# Side-chain replacements in a nanobody against a DUF6968 protein

The target was a DUF6968 domain-containing protein from a Gammaproteobacteria bacterium.

Target sequence: MPTKFKDLTPELPHMDIVVAERALVAESPEGDRTPIQVRIGRPYKVAEKTWTCPLKLDGLGSVSDGLGTDSWSALTVAIGVARQQLKICVEKGARLLCRDDDSEIELDDLFPQF

Starting nanobody, numbered sequentially along the chain: QVQLVESGGGLVQAGGSLRLSCAASGFTIEGSYLHWYRQAPGKEREWVAAINNDGSEIHYADSVKGRFTISRDNAKNTVYLQMNSLKPEDTAVYYCNVLKPLNPYLAQNYWGQGTQVTVSS

Modelled complex:
């Protein structure tokens, strides 16, 4: 019983529109520096009750899109995936630095909890 | 090792037909959401057609409805776009896109490199 009305018209292709991004450096305990770019794209509908939110994590390997039943859910999953991948870096001993001034940033400052 | 390869593009007269194929290797398309997009020179990439993970939902952009047909063949690991009654405004590079769910929260998103379709008047 699929609907053919505008429910499935994707807004834009994967990652053509970036809605949020952050530039970081992961510095290992040995001093090795890895540039990281986090990019979150505009969520878009791929099927009835299925949305995807593009996510790209340059410097952290391959990534997956966030999935959800609406744009909100897909976006929040993508943010959570980004947090989880950065958390893994910190658990391996890396310091996260702001790329523009090398100031250290904590994971909870990047992903505030209220 | 993972690839999507589009083929079947070319030059065709207005009113003609083409069939695009997109073959996946290194992963299976079964259970994936499949799309065709296109991009004309100087324009934004636009969505053309979609078929969902089990084939029960098929959708088209208004500009191609009634002329284009998306289909999938899971056994050949291939998605198709049958394009009939082609118009010069259908001229574009056509991209296939596969969104493969890994679990309820995550999917891999694969893009092909595109195939050129040129419709002459």
């Amino acid at each position: 019983m699929p609907t053919k009305f505008k429910d499935l018209t994707p807004e834009l292709p994967h990652m053509d529109i970036v809605v949020a991004e952050r530039a970081l450096v992961a510095e290992s305990p040995e001093g090795d520096r890895t540039p990281i770019q986090v990019r979150i794209g505009r969520p878009y509908k791929v099927a009835e009750k299925t949305w995807t939110c593009p996510l790209k994590l340059d410097g952290l390997g391959s990534v997956s899109d966030g999935l959800g039943t609406d744009s909100w859910s897909a976006l929040t999953v993508a943010i959570g995936v980004a947090r989880q991948q950065l958390k893994i870096c910190v658990e391996k001993g890396a310091r996260l630095l702001c790329r523009d001034d090398d100031s250290e940033i904590e994971l909870d400052d990047l992903f505030p909890q209220f | 090792q993972v690839q999507l390869v589009e083929s079947g593009g070319g030059l065709v007269q207005a009113g003609g037909s083409l069939r695009l194929s997109c073959a996946a290797s290194g992963f299976t398309i079964e259970g994936s959401y499949l799309h065709w997009y296109r991009q004309a020179p100087g324009k934004e990439r636009e969505w053309v057609a979609a078929i969902n993970n089990d084939g029960s939902e098929i959708h088209y952009a208004d500009s191609v409805k009634g002329r284009f047909t998306i289909s999938r063949d899971n056994a050949k690991n291939t998605v198709y776009l049958q394009m009939n009654s082609l118009k010069p405004e259908d001229t574009a590079v056509y991209y296939c896109n596969v969104l493969k769910p890994l679990n309820p929260y995550l999917a891999q998103n694969y893009w092909g490199q595109g195939t050129q379709v040129t419709v002459s008047s």

Every structure and every change in binding described here came from prediction, not measurement.

## Trial 1

Asn103→Gln/Leu106→Phe enlarged two residues in the binder's CDR3 loop, where Asn103 had grazed target Leu67 and Leu106 had rested against target Ser64. The pair was predicted to leave the binder binding less tightly than the starting design. No reliable pose emerged, so contacts could not explain the loss.

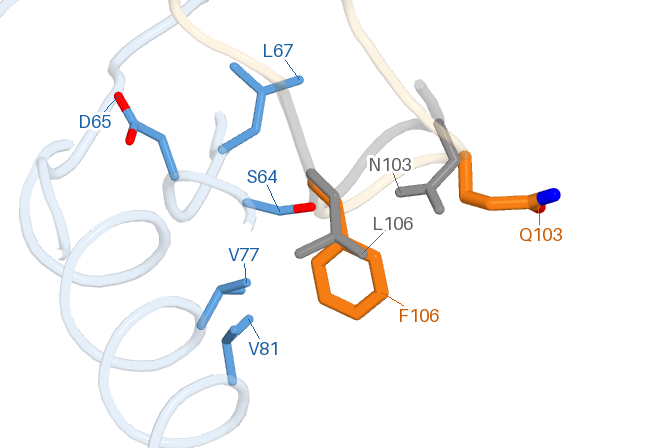
Asn103→Gln/Leu106→Phe, with old side chains in gray, new ones in orange, and target Ser64, Asp65, Leu67, Val77 and Val81 in blue. Throughout, dashed lines are the polar contacts of just the one model drawn; the text counts only contacts that most of the models share.

## Trial 2

Tyr33→Thr/Tyr105→Thr/Asn109→Val was also made in the starting design. Tyr33 had lain against target Ala47 and Thr50, while Tyr105 had touched target Val77 and paired backbones with Leu67. Asn109 had met target His14 and hydrogen-bonded to Tyr44 and Asp65.

The combination was computed to be strongly unfavorable for binding, and the binder could not be placed with confidence. Losing aromatic surface, polar bonds or both may have been responsible.

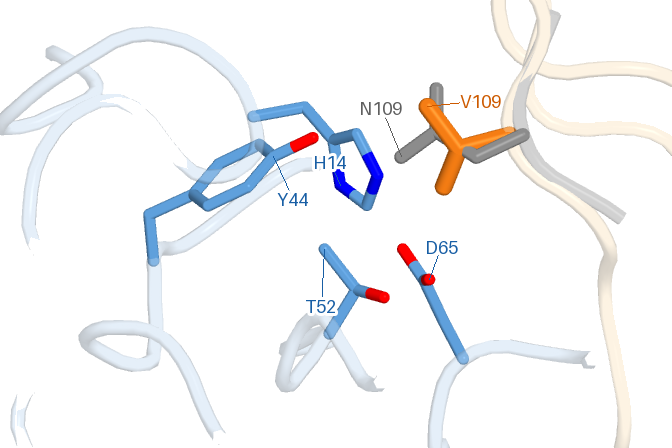
Asn109→Val laid onto the earlier pose, with target His14, Tyr44, Thr52 and Asp65.

## Trial 3

Ser56→Lys/Leu99→Lys/Leu106→Ile added two positive charges to the binder. Ser56 had lacked a steady partner, Leu99 had packed against target Val46 and Thr52, and Leu106 against target Ser64. In the prediction, the change seemed to hurt badly, and no dependable complex formed. A charge in Leu99's largely nonpolar setting was a plausible cost, though it was not tested alone.

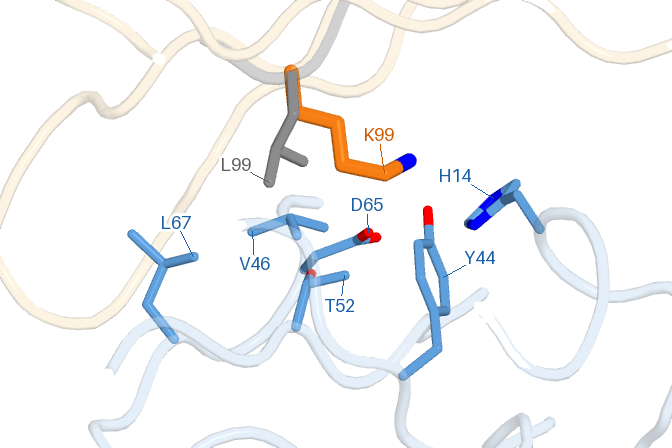
Leu99→Lys laid onto the earlier pose, with target His14, Tyr44, Val46, Thr52, Asp65 and Leu67.

## Trial 4

Leu102→Ile/Leu106→Pro/Asn109→Asp altered two binder leucines beside target Ser64 and the asparagine bonded to target Tyr44 and Asp65. The variant was expected to bind far less tightly, and its pose was uncertain. Aspartate might have repelled Asp65, or proline might have distorted the loop.

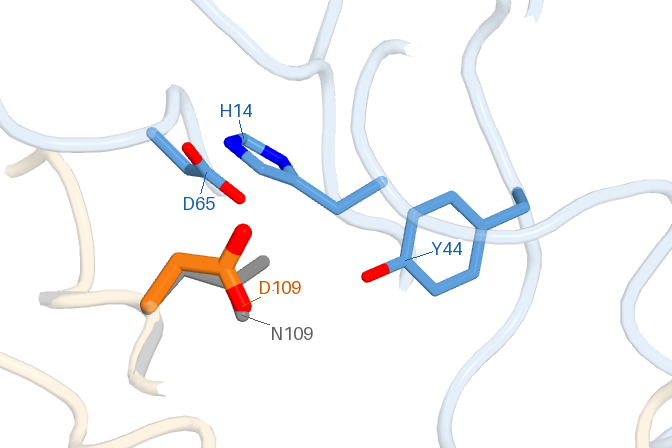
Asn109→Asp laid onto the earlier pose, with target His14, Tyr44 and Asp65.

## Trial 5

Ala107→Arg replaced a small binder residue that had touched target Leu67 and shared a backbone hydrogen bond with target Asp65. It was predicted to be highly unfavorable for binding, and the starting design remained the best so far. No clear pose was found, but a large, charged group probably fitted poorly where the two backbones met.

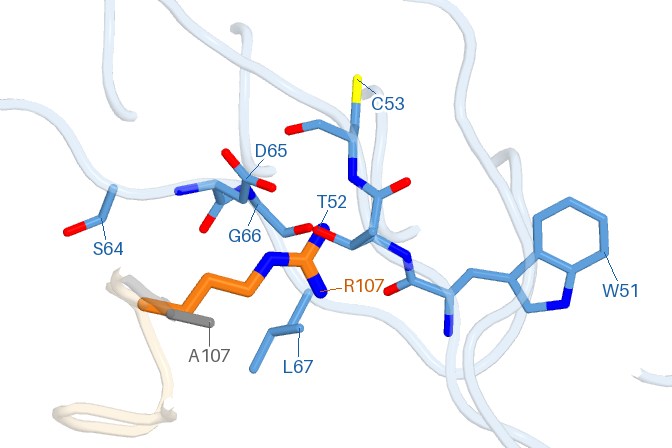
Ala107→Arg laid onto the earlier pose, with target residues including Thr52, Asp65, Gly66 and Leu67.

## Trial 6

Ala107→Met replaced the same alanine beside target Asp65 and Leu67. The change seemed to help predicted binding, and the variant became the best design so far.

Methionine kept both contacts and also reached target Thr52. The pose shifted: binder Leu99 traded target Thr52 for Tyr44, binder His35 left target Val46, and binder Asn109 lost its hydrogen bond to target Tyr44. The flexible, uncharged side chain may have added packing without disturbing the backbone pairing.

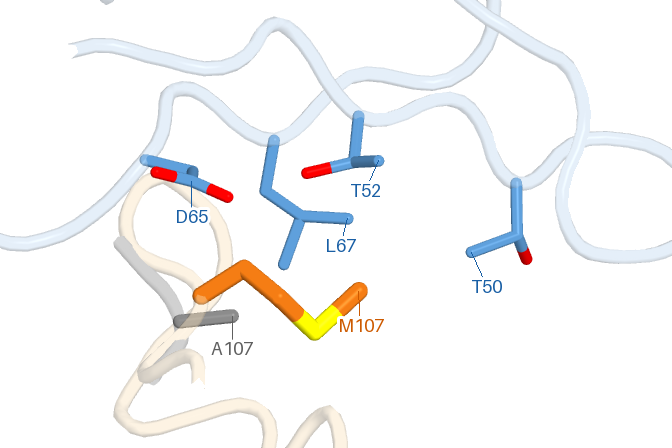
Ala107→Met with target Thr50, Thr52, Asp65 and Leu67.

## Trial 7

Leu106→Val, made in the Met107 design, shortened the side chain resting on target Ser64. It was predicted to leave the binder holding the target far less tightly. No trustworthy pose was available to explain why. Valine's shorter reach or its branching near the backbone may have suited this particular version of the binder poorly.

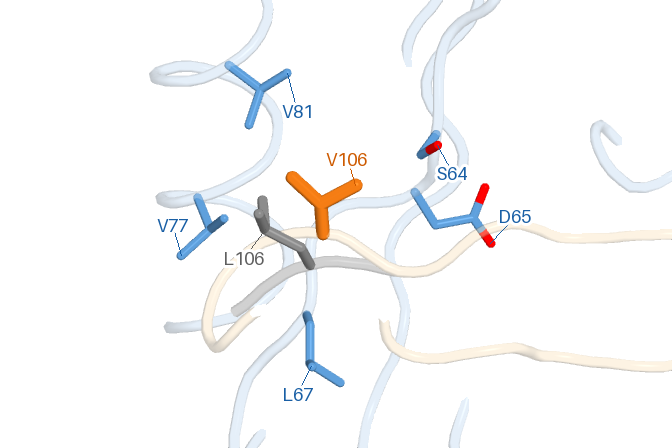
Leu106→Val with target Ser64, Asp65, Leu67, Val77 and Val81.

## Trial 8

Ser56→Asp/Glu57→Phe/Met107→Phe changed two binder loops. Ser56 had made no lasting contact, Glu57 had brushed target Pro10 and Glu48, and Met107 had engaged target Thr52, Asp65 and Leu67. The set was computed to be very unfavorable for binding and gave no convincing pose. A rigid ring might have crowded position 107, although the CDR2 replacements could also have contributed.

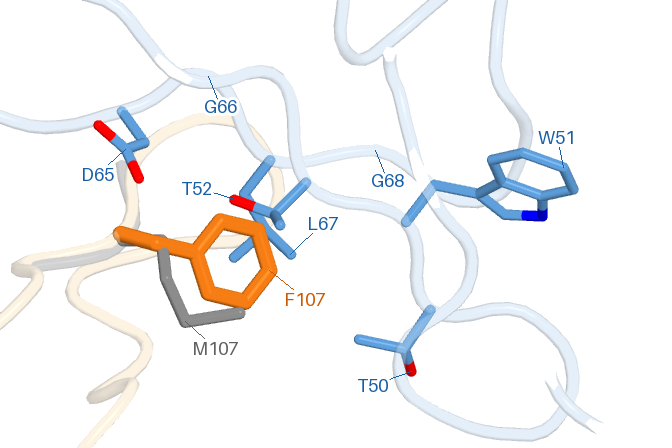
Met107→Phe laid onto the earlier pose, with target residues including Thr50, Thr52, Asp65 and Leu67.

## Trial 9

Leu99→Met/Leu102→Lys/Tyr105→Arg made CDR3 more positive. Leu99 had touched target Tyr44 and Val46, Leu102 had skimmed target Ser64, and Tyr105 had met target Leu67 and Val77. The change seemed to hurt modelled binding severely, leaving the pose unresolved. Exchanging an aromatic ring for a charge beside nonpolar Val77 was one possible cause.

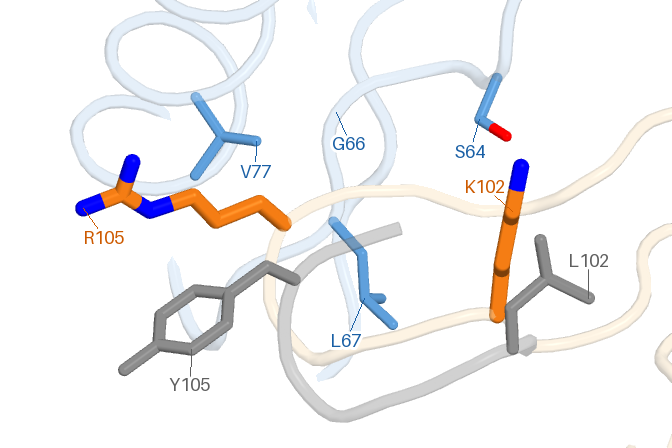
Leu102→Lys/Tyr105→Arg laid onto the earlier pose, with target Ser64, Gly66, Leu67 and Val77.

## Trial 10

Leu99→Tyr put a ring in place of the binder leucine lying against target Tyr44 and Val46. The variant was expected to bind much less tightly than the best design so far. It could not be reliably positioned, but the result suggested that tyrosine was too bulky or too polar for this site.

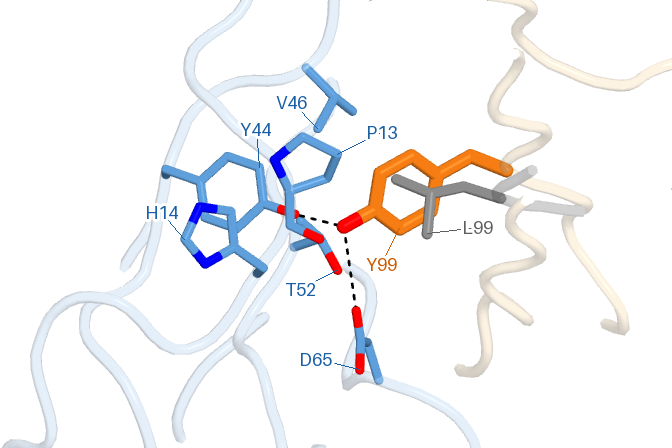
Leu99→Tyr with target Pro13, His14, Tyr44, Val46, Thr52 and Asp65.

## Trial 11

Ala50→Leu enlarged a CDR2 residue that had no consistent contact with the target. It was predicted to be strongly unfavorable for binding, and the Met107 design was retained. With no settled pose, contacts offered no explanation. Leucine may have lacked room in the orientation that this design adopted.

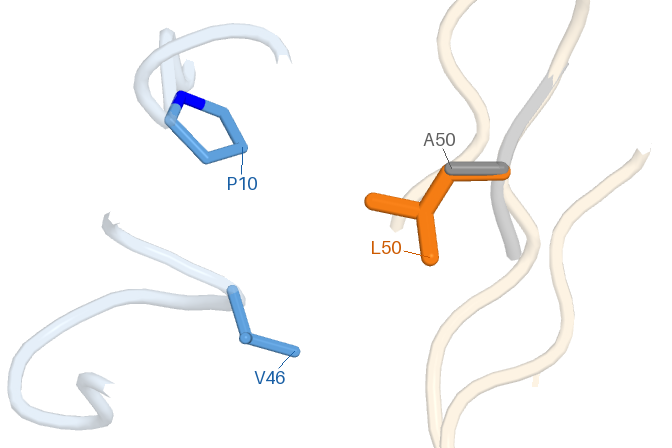
Ala50→Leu laid onto the earlier pose, with target Pro10 and Val46.

## Trial 12

Pro104→Glu/Asn109→Arg introduced opposite charges into CDR3. Pro104 had only grazed target Leu67, whereas Asn109 had hydrogen-bonded to target Asp65. The change seemed to help computed binding, and both replacements were carried forward alongside Met107.

Glu104 still made only glancing contact with Leu67. Arg109 lay along target Asp65, formed a salt bridge with it and hydrogen-bonded to the backbone of target Leu55. That charge pairing offered a plausible reason for the gain, although neither replacement was tested separately.

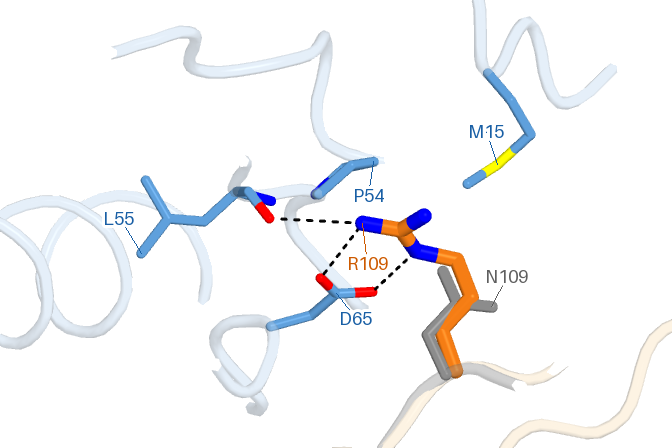
Asn109→Arg with target Met15, Pro54, Leu55 and Asp65.

## Trial 13

Ala50→Leu/Leu106→Val/Met107→Ala combined two earlier replacements with a reversion. Binder Ala50 had lacked a steady contact, Leu106 had rested on target Ser64, and Met107 had packed against target Thr52 and Leu67 while bonding to Asp65. The combination was predicted to leave the binder binding more tightly, and it became the best design so far.

Leu50 lightly touched target Pro13, Lys45 and Val46, and Val106 skimmed target Ser64, Asp65, Leu67 and Val81. Ala107 kept the backbone bond and the Leu67 contact. As the pose shifted, binder His35 gained packing and a hydrogen bond with target Tyr44, and binder Tyr37 bonded to the backbone of target Pro13. Meanwhile, binder Tyr33 left target Ala47, and binder Leu99 left target Tyr44 and Val46.

Leu50 and Val106 had each been very costly in the Met107 design. Restoring alanine may have permitted a pose that accommodated them, though Glu104 and Arg109 had also arrived since those trials.

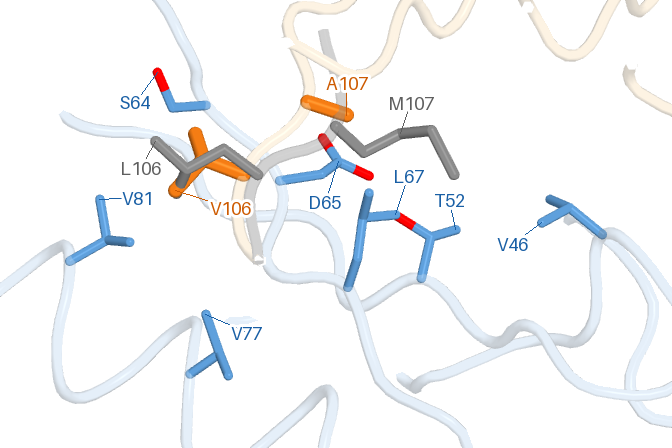
Leu106→Val/Met107→Ala with target Val46, Thr52, Ser64, Asp65, Leu67, Val77 and Val81.

## Trial 14

Ala107→Val added two methyl groups to the binder residue beside target Asp65 and Leu67. It was computed to be highly unfavorable for binding and was not kept.

Valine preserved the local contacts and added packing against Asp65, but the binder moved. Its Tyr33 regained target Ala47, and its His35 and Leu99 regained target Val46, while the links from His35 to target Tyr44 and the bond from Tyr37 to target Pro13 disappeared. Branching next to the paired backbones probably levered the binder away from those more distant partners.

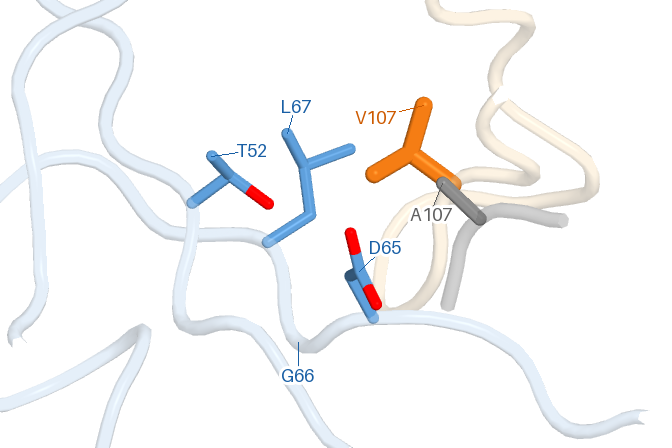
Ala107→Val with target Thr52, Asp65, Gly66 and Leu67.

## Trial 15

Asn52→Ser/Glu57→Asp shortened two CDR2 side chains. Asn52 had brushed target Val46 and Ala47. Glu57 had packed against target Ala47 and Glu48, bonding to the latter's backbone while lying near its negative charge. The variant was expected to bind about as tightly, so the best design so far stood.

Ser52 settled against Ala47, and Asp57 kept the glutamate's contacts without the close approach of like charges. Binder Val106 also gained packing against target Ser64. These adjustments apparently mattered little overall.

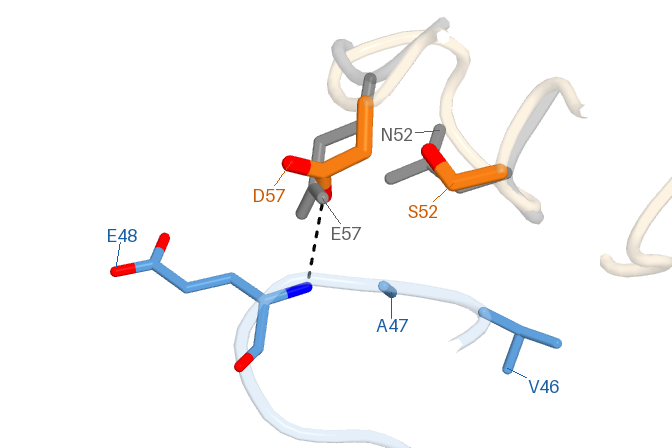
Asn52→Ser/Glu57→Asp with target Val46, Ala47 and Glu48.

## Trial 16

Tyr33→Ile/Leu50→Asp/Ala107→Arg changed all three CDRs. Tyr33 had rested on target Val46 and Thr50, Leu50 had grazed target Pro13, Lys45 and Val46, and Ala107 had met target Asp65 and Leu67. The change seemed to hurt predicted binding greatly, and no credible pose remained. Arg107 had been damaging alone in trial 5, making it a likely contributor, but the other replacements could have added to the loss.

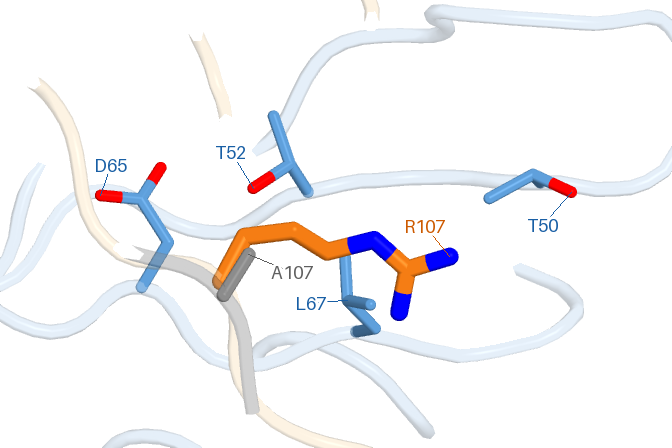
Ala107→Arg laid onto the earlier pose, with target Thr50, Thr52, Asp65 and Leu67.

## The resulting design

The best design overall came from trial 13 and was predicted to bind far better than the starting nanobody. It differed from the start by Ala50→Leu/Pro104→Glu/Leu106→Val/Asn109→Arg, and its interface was modelled with confidence.

Final sequence: QVQLVESGGGLVQAGGSLRLSCAASGFTIEGSYLHWYRQAPGKEREWVALINNDGSEIHYADSVKGRFTISRDNAKNTVYLQMNSLKPEDTAVYYCNVLKPLNEYVAQRYWGQGTQVTVSS

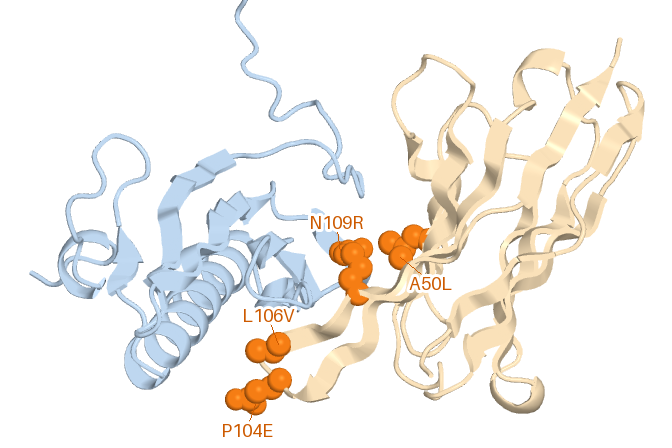
The whole final complex, with the target in pale blue, the binder in pale orange and the side chains that differ from the start as orange spheres.

## What the target wanted from a binder

The predictions favored a CDR3 lying along a target strand, with backbone hydrogen bonds from binder Tyr105 to target Leu67 and from binder Ala107 to target Asp65. Position 107 suited alanine or, in an earlier setting, flexible methionine. Nearby, the favored binder placed an aromatic Tyr105 against target Val77, Pro101 against target Leu67, and an aliphatic Leu99 against target Thr52 and Asp65. Its long, positive Arg109 formed a salt bridge with target Asp65 and a hydrogen bond with Tyr44.

Ring-bearing binder residues formed a second patch. His35 hydrogen-bonded to target Tyr44 and Tyr37 to the backbone of target Pro13, while Trp47 covered target Leu12 and Pro13, and Trp111 met target Met15. Binder Tyr33 rested on target Val46 and Thr50, and positions 52 and 57 tolerated shorter polar side chains beside target Ala47 and Glu48.

The predictions argued most directly against arginine or valine at binder position 107 and tyrosine at 99. Combinations that removed Tyr33 or Tyr105, or introduced Lys99 or Asp109, also fared badly, though the individual causes remained uncertain. Leu50 and Val106 were favored only together and alongside Glu104, Ala107 and Arg109, so their value appeared to depend on how the whole binder sat against the target.